# Reading a nanobody interface one substitution at a time

The target is DNA polymerase subunit beta from Bacteroidota, possibly a single domain of it.

Target sequence: MALPIEIESNRYKLTELCEKYKVIRLFVFGSLSNGNFNPEKSDVDILAELDEENPVKKGENIMMLWADLEKLFSRKVDLLTSSKMHNPYLQKQIDTTKQLIYDRTSS

Starting nanobody, numbered sequentially rather than by an antibody scheme: DVQLVESGGGLVQAGGSLRLSCAASGFTVIDNDMYWGRQAPGKGREWVSGISKGRGQIAYASSVKGRFTISRDNAKNTLYLQMNNLKPEDTALYYCARLAPFGVQYVLYWGQGTQVTVSS

Structure prediction before any mutation:
């Protein structure tokens, strides 16, 4: 499945943000990934795996990544920072729709 | 329900001081990682300071380090930001935030913010 144009047109900036905030892997999911994205109304759903264990620094990185992603996409971003969810509907949506868009280990 | 209510903002001359308060309900401040952020008009959100749960590791953005002090009062369930030597570039809407687990994910909760305006 081809990456959404919203992702492809912003790939270099997304890579820059991931490097800045120590993102290990970044995924899109939900409507952006499954073809139901409405450019005028849809939120952008992002899952980020971060390489930071210090709680204060992790909170800084989450807050700043979130702000920069909303700036990049000019719309609301739902940012998640864990790949495991207790909500089974959300977990299924993530598992079935997520697309990898950045992986630090893939140069 | 989780609620964060900021107060203490206002108009102040450069070099002045303000103390912001964030009254929390629905959770206990000491048991949560807590943060201050700000947003200047027409700009993105900026992280300002944080204090970790429990014993309270503290960090500051480089732009405010040495001028701002984060603290909390557990008896009042309130987070504070003491702002000294204020500069016009500190003008912003200031928010407190809580990073809390919800199941296995983390969610940021925000207050409505309190406006700080620093005049030269």
């Amino acid at each position: 499945m081809a990456l959404p144009i919203e992702i492809e047109s912003n790939r270099y900036k997304l890579t820059e943000l991931c490097e800045k905030y120590k993102v290990i892997r970044l995924f899109v999911f939900g409507s952006l990934s499954n073809g139901n994205f409405n450019p005028e109304k849809s939120d952008v759903d992002i899952l980020a795996e971060l390489d930071e264990e210090n709680p204060v620094k992790k909170g800084e990185n989450i807050m700043m990544l979130w702000a920069d992603l909303e700036k990049l996409f000019s719309r609301k971003v739902d940012l998640l920072t864990s790949s495991k969810m207790h909500n089974p509907y959300l977990q299924k949506q993530i598992d079935t729709t997520k697309q990898l868009i950045y992986d630090r280990t893939s140069s | 329900d989780v609620q964060l209510v900021e107060s203490g903002g206002g108009l102040v001359q450069a070099g002045g001081s303000l103390r912001l308060s964030c009254a929390a309900s629905g959770f206990t401040v000491i048991d949560n990682d807590m943060y201050w952020g700000r947003q200047a008009p027409g700009k993105g959100r900026e992280w300002v300071s944080g204090i970790s749960k429990g014993r309270g590791q503290i960090a500051y953005a480089s732009s405010v380090k040495g001028r701002f002090t984060i603290s909390r009062d557990n008896a009042k369930n309130t987070l504070y930001l003491q702002m000294n030597n204020l500069k016009p570039e500190d003008t912003a809407l200031y928010y407190c935030a809580r990073l809390a687990p919800f199941g296995v994910q983390y969610v940021l909760y925000w207050g409505q913010g309190t406006q700080v305006t620093v005049s030269s």

All structures and binding outcomes here are computed predictions, not measurements.

## 1. Leu99Met

Is the Leu99Met mutant a better binder than the starting design? No, the two are predicted to be on par. The start has no reliably modelled position on the target, so its contacts are unknown. In the mutant, this CDR3 methionine only grazes target Gly59, probably too lightly to matter. The start remains the template, the best design so far and the one each new substitution is made on.

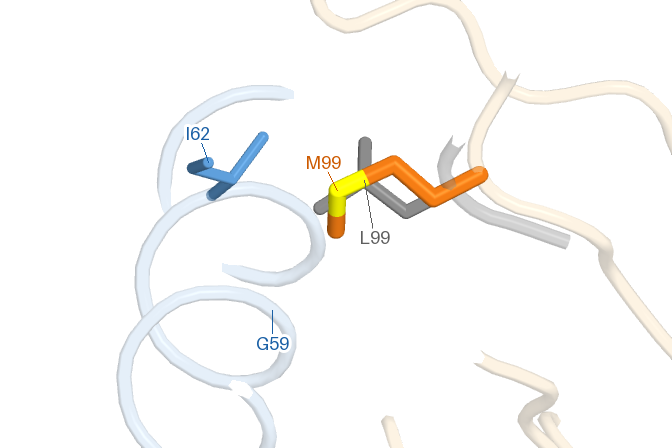
Leu99Met, with the old side chain gray, the new one orange and target Gly59 and Ile62 blue. Dashes in these pictures mark polar contacts in a single prediction; a bond that most other predictions lack is treated as absent in the text.

## 2. Ser52Val

Does binding survive Ser52Val intact? No, it is predicted to weaken. This CDR2 substitution trades a small hydroxyl side chain for a branched, nonpolar one. Neither design can be placed on the target with confidence, so contacts cannot explain the decline. Ser52 stays.

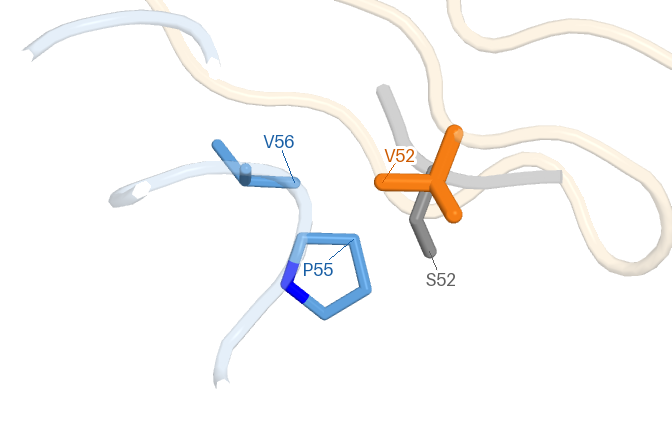
Ser52Val, shown with target Pro55 and Val56.

## 3. Tyr35Thr

Is binding enhanced by Tyr35Thr? No, the prediction is essentially unaltered. Threonine keeps a hydroxyl at this CDR1 position but gives up the aromatic ring. The binding geometry is uncertain before and after, so the tie says little about the ring's value. The template keeps Tyr35.

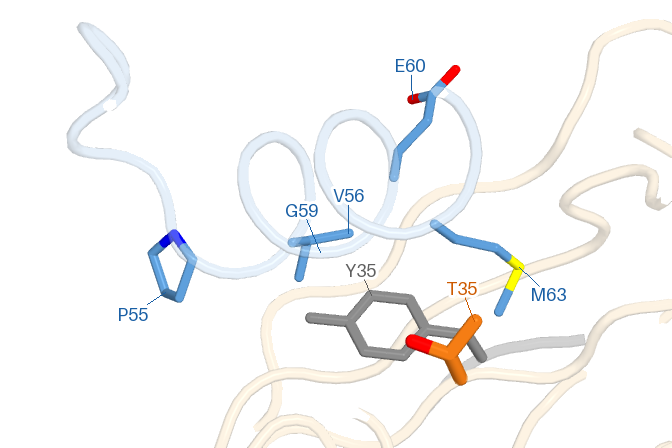
Tyr35Thr, shown with target Pro55, Val56, Gly59, Glu60 and Met63.

## 4. Tyr35Trp

Should Tyr35Trp take priority when choosing binders to make? No, predicted binding falls. Tryptophan brings a larger ring system to the same CDR1 site and removes the hydroxyl. Either change could be costly, but there is no dependable model of the complex to decide between them. The substitution is dropped.

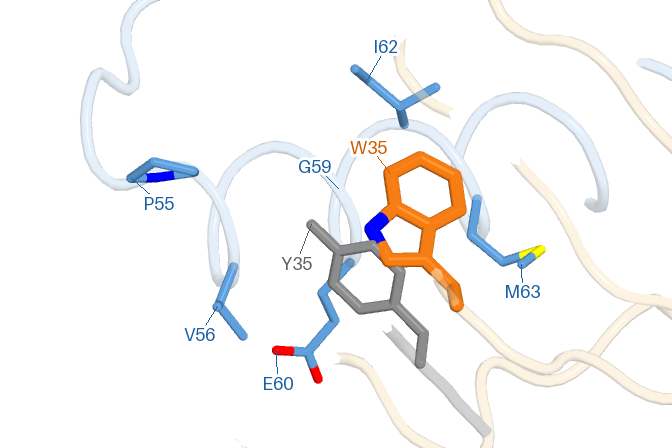
Tyr35Trp, shown with target Pro55, Val56, Gly59, Glu60, Ile62 and Met63.

## 5. Ser52Tyr

How does binding shift, if at all, with Ser52Tyr? The prediction shifts downward. Like valine, tyrosine is larger than serine, which hints that this part of CDR2 has little spare room. The nanobody's placement remains unresolved, so no contact confirms that idea. The start is still the template.

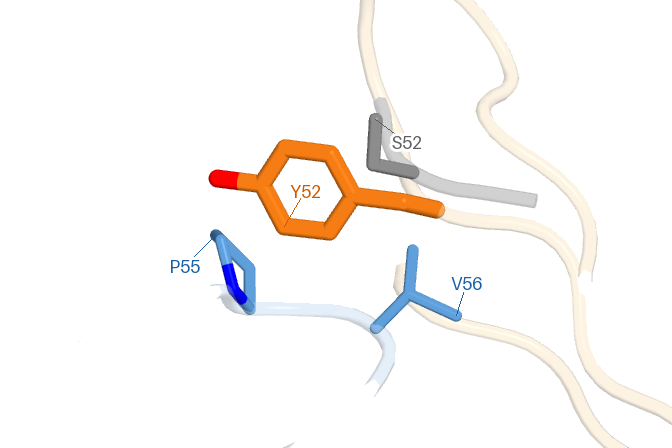
Ser52Tyr, shown with target Pro55 and Val56.

## 6. Gln105Tyr

Does Gln105Tyr give better affinity than the template has? Yes, far better predicted affinity. Where the glutamine version has no settled position, the mutant docks with its CDR3 tyrosine against target strand residues Leu47, Leu80, Thr81 and Ser82, and against Ile94 in a helix.

Glutamine is flexible and polar, whereas an aromatic ring offers a broad, rigid face that can shield leucine and isoleucine from water. That burial plausibly anchors the loop. This mutant becomes the template.

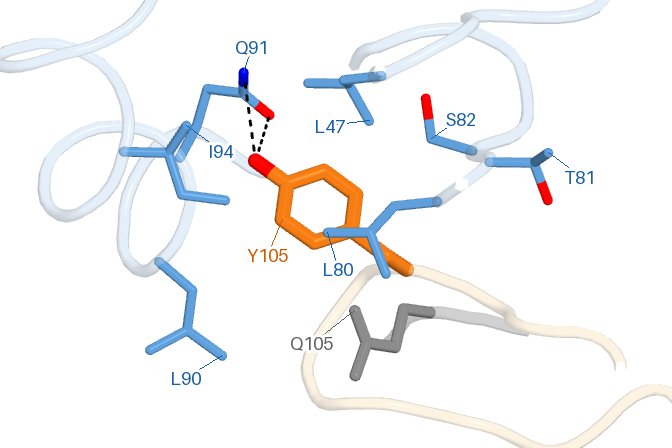
Gln105Tyr, shown with target residues including Leu47, Leu80, Thr81, Ser82 and Ile94.

## 7. Tyr35His

Is the Tyr35His mutant a better binder than the new template? No, they are predicted to be about level. In CDR1, Tyr35 hydrogen-bonds to the backbone of target Pro55 and rests against target Val56 and Gly59. The shorter histidine keeps the packing but loses the bond.

The nanobody also shifts. Its Tyr105 leaves target Leu80, Thr81 and Ser82 and meets target Phe27, while its Leu99 and Phe102 reach target Lys58 and Gln91, respectively. These gains and losses may cancel. Tyr35 is retained.

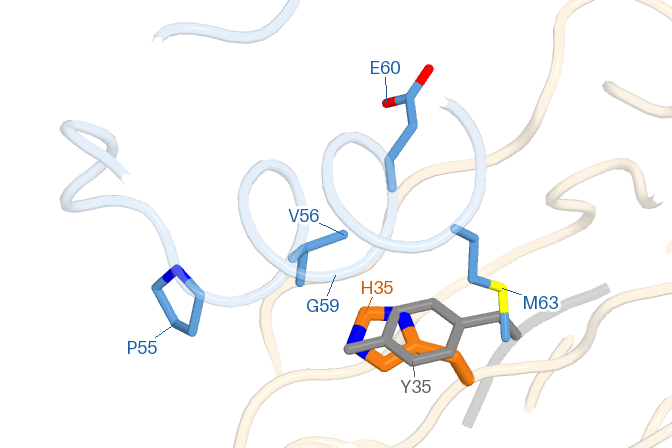
Tyr35His, shown with target Pro55, Val56, Gly59, Glu60 and Met63.

## 8. Gln57Trp

Does binding come through Gln57Trp intact? No, it is expected to weaken. Gln57 in CDR2 lightly brushes target Asn54, Pro55 and Val56, and tryptophan keeps only a glancing contact with Val56. The large ring apparently finds nowhere to bury itself at the start of this helix. Gln57 stays.

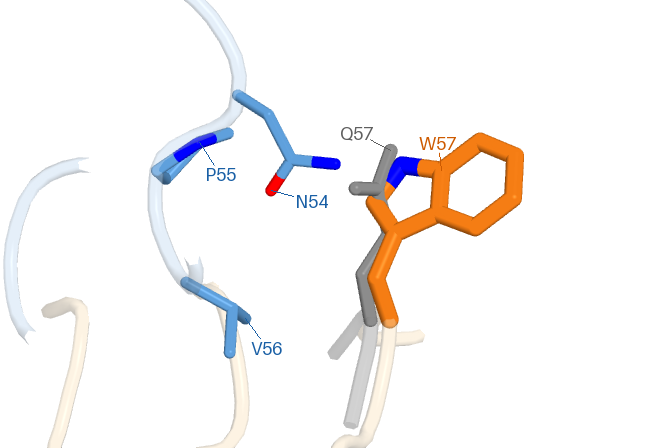
Gln57Trp, shown with target Asn54, Pro55 and Val56.

## 9. Val104Asp

Does Val104Asp enhance binding? No, computed binding is much the same. Val104 in CDR3 lies against target Leu90. Aspartate instead contacts target His86 and Asn87 and hydrogen-bonds to their backbone, while binder Tyr105 picks up Leu90. A charged group must shed water to form such bonds, which may offset their benefit. The template keeps Val104.

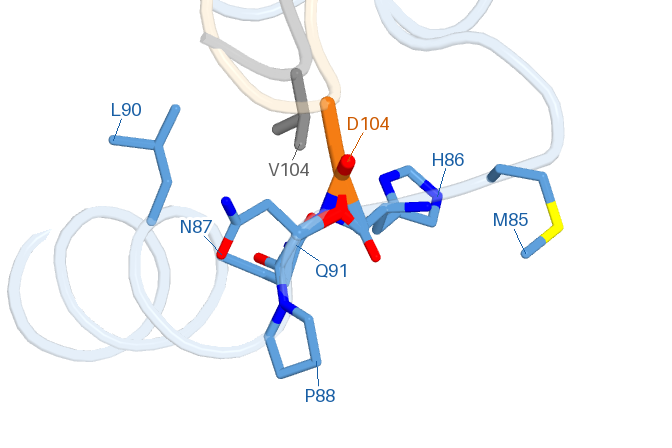
Val104Asp, shown with target residues including His86, Asn87 and Leu90.

## 10. Ile51Pro

Does Ile51Pro deserve priority among the binders to make? No, predicted binding falls sharply. Ile51 in CDR2 makes only marginal contact with target Val56, yet with proline the nanobody no longer has a reliable placement. Proline restricts the backbone and lacks an amide hydrogen, so the likely cause is a disturbance of the nanobody's own structure. Ile51 is kept.

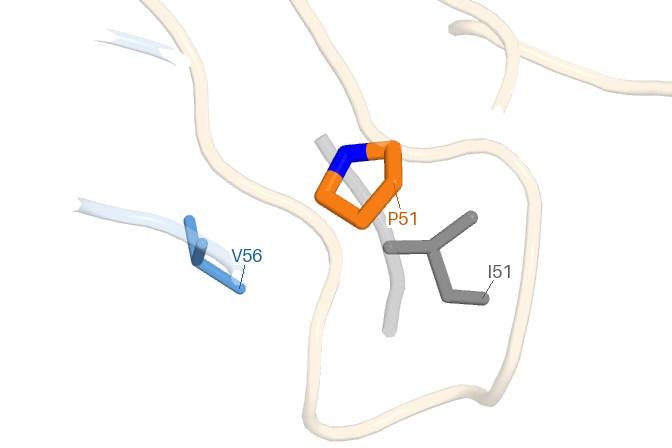
Ile51Pro, shown with target Val56.

## 11. Tyr105Phe

Which way, if either, does Tyr105Phe move binding? The prediction moves upward. Without its hydroxyl, the CDR3 ring still sits against target Leu47, Leu80 and Ser82, though no longer against Thr81 or Ile94. Those lost contacts do not explain an improvement. One possibility is that a wholly nonpolar ring is easier to bury in this largely hydrophobic patch. Phe105 enters the template.

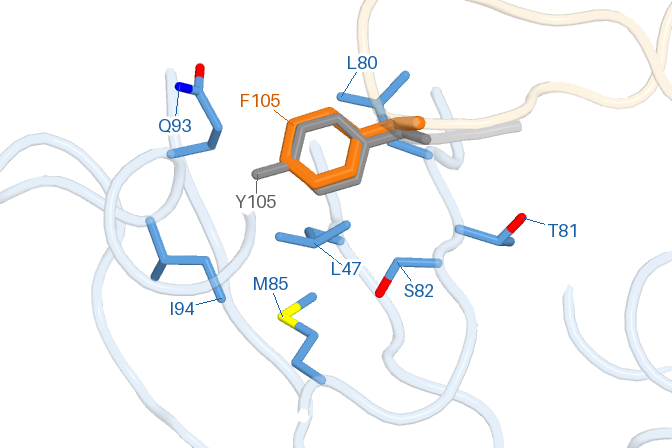
Tyr105Phe, shown with target residues including Leu47, Leu80, Thr81, Ser82 and Ile94.

## 12. Tyr106Glu

Does Tyr106Glu improve on the template's affinity? No, predicted affinity is about equal. The backbone of Tyr106 in CDR3 hydrogen-bonds to both the backbone and the side chain of target Thr81. Glutamate keeps the backbone-to-backbone bond, loses the other and forms a salt bridge with target Lys58. The exchange seems even, suggesting that the shared backbone pairing matters more than the choice between these side chains. Tyr106 stays.

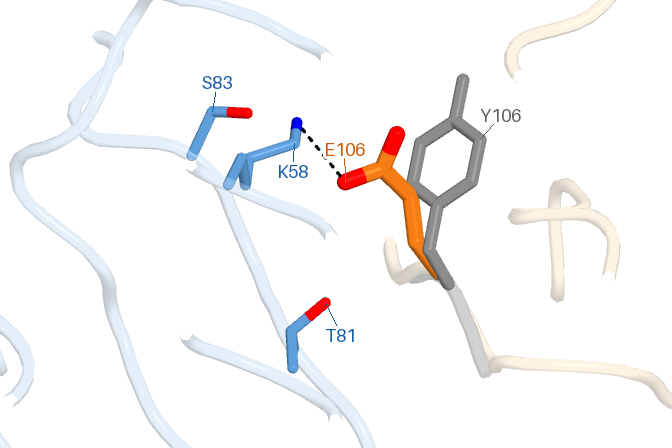
Tyr106Glu, shown with target Lys58, Thr81 and Ser83.

## 13. Gln57Glu

Is the Gln57Glu version a better binder than the template? No, the predictions put them on par. In the current template, Gln57 in CDR2 hydrogen-bonds to target Asn54, whereas glutamate merely skims Asn54 and Val56. That bond therefore appears to be worth little. Given the decline with tryptophan, a slender polar side chain may be all this site needs. The template is unchanged.

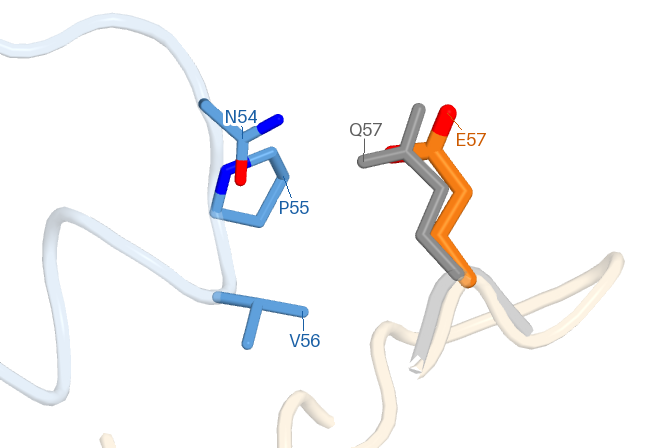
Gln57Glu, shown with target Asn54, Pro55 and Val56.

## 14. Ser52Thr

Does binding remain intact with Ser52Thr? No, modelled binding weakens. Ser52 in CDR2 nestles against target Pro55. Threonine keeps that contact and adds target Val56, but binder Gln57 loses its hydrogen bond to target Asn54.

Gln57Glu gives up that bond at no clear cost, so its loss alone is an unlikely explanation. Valine, tyrosine and threonine all add bulk and all fare worse, making limited space the more consistent inference. Ser52 is kept.

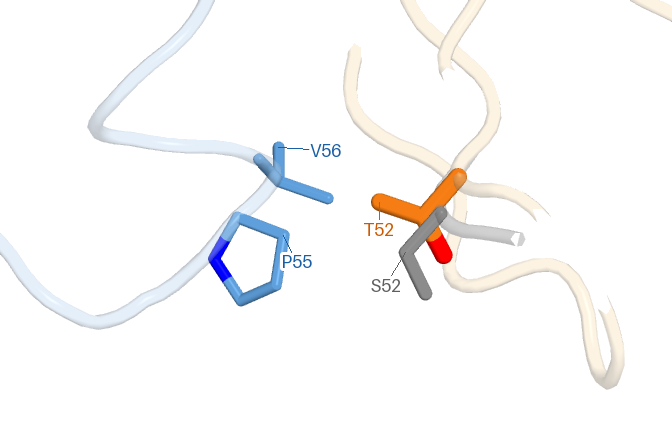
Ser52Thr, shown with target Pro55 and Val56.

## 15. Phe105Ile

Is binding enhanced by Phe105Ile? No, it is predicted to diminish. Isoleucine retains target Leu80 and reaches Leu90, but gives up Leu47 and Ser82. Elsewhere in CDR3, Val104 gains contact with target Asn87 and Phe102 loses target Leu80. Hydrophobicity alone seems insufficient, perhaps because a branched chain cannot span the patch as a flat ring does. Phe105 stays.

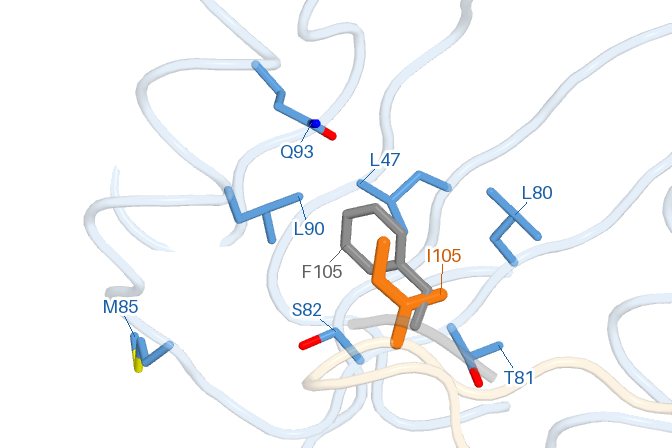
Phe105Ile, shown with target residues including Leu47, Leu80, Ser82 and Leu90.

## 16. Val107Thr

Should Val107Thr be a priority to make? Yes, predicted binding rises. Val107 in CDR3 leans on target Leu80. Threonine exchanges that contact for a hydrogen bond to the backbone of target Leu79, and binder Phe105 gains contact with target Ile94.

Threonine has nearly the shape of valine, with a hydroxyl in place of a methyl group. It probably satisfies a polar group on the target strand without needing more room. The substitution is carried forward.

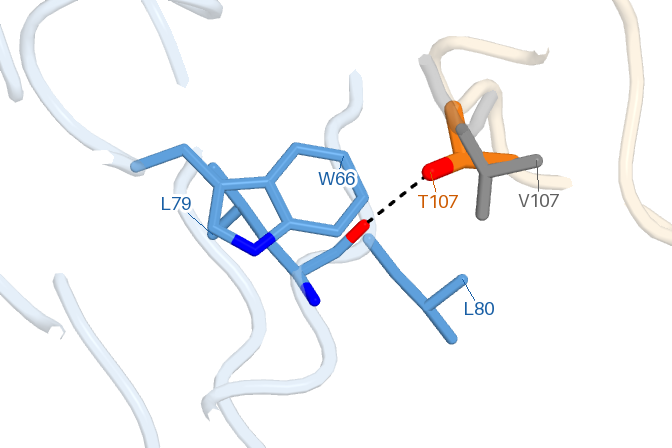
Val107Thr, shown with target Trp66, Leu79 and Leu80.

## The resulting design

The best design in the series is the start with Gln105Phe+Val107Thr. It is predicted to bind far better than the start, and its interface is modelled with confidence.

Final sequence: DVQLVESGGGLVQAGGSLRLSCAASGFTVIDNDMYWGRQAPGKGREWVSGISKGRGQIAYASSVKGRFTISRDNAKNTLYLQMNNLKPEDTALYYCARLAPFGVFYTLYWGQGTQVTVSS

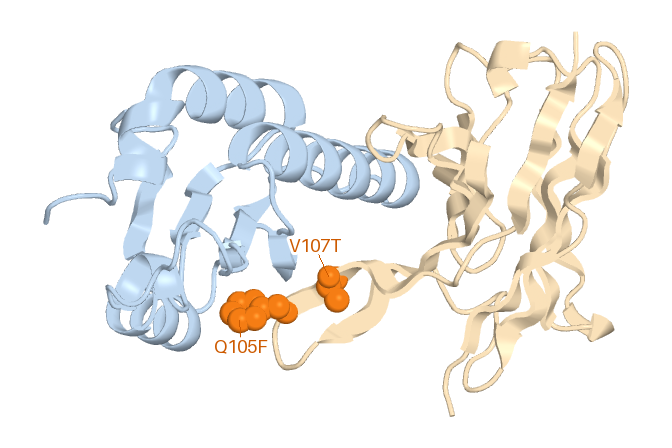
The whole final complex, with the target pale blue, the binder pale orange and the Gln105Phe+Val107Thr side chains as orange spheres.

## What this target wants from a binder

Above all, the predictions favor an aromatic ring at binder position 105, against target Leu47, Leu80 and Ile94. Phenylalanine ranks above tyrosine and isoleucine, and tyrosine far above glutamine. Beside this anchor, they favor hydrogen bonds along the target strand, from binder Thr107 to Leu79 and from the backbone of binder residue 106 to Thr81. Aspartate at 104 and glutamate at 106 are each tolerated but bring no predicted gain.

In the final model, the target helix running from Pro55 to Trp66 is covered mainly by aromatic and nonpolar binder residues: Tyr35, Ala59, Leu99 and Leu108, with framework Trp47, Tyr95 and Trp110. Binder Phe102 adds packing on target Leu80. Most of these positions are not varied here, so their importance is inferred from the structure.

In CDR2, the predictions favor a small serine at 52 and glutamine or glutamate at 57. They argue against extra bulk at 52, tryptophan at 35 or 57 and, most strongly, proline at 51.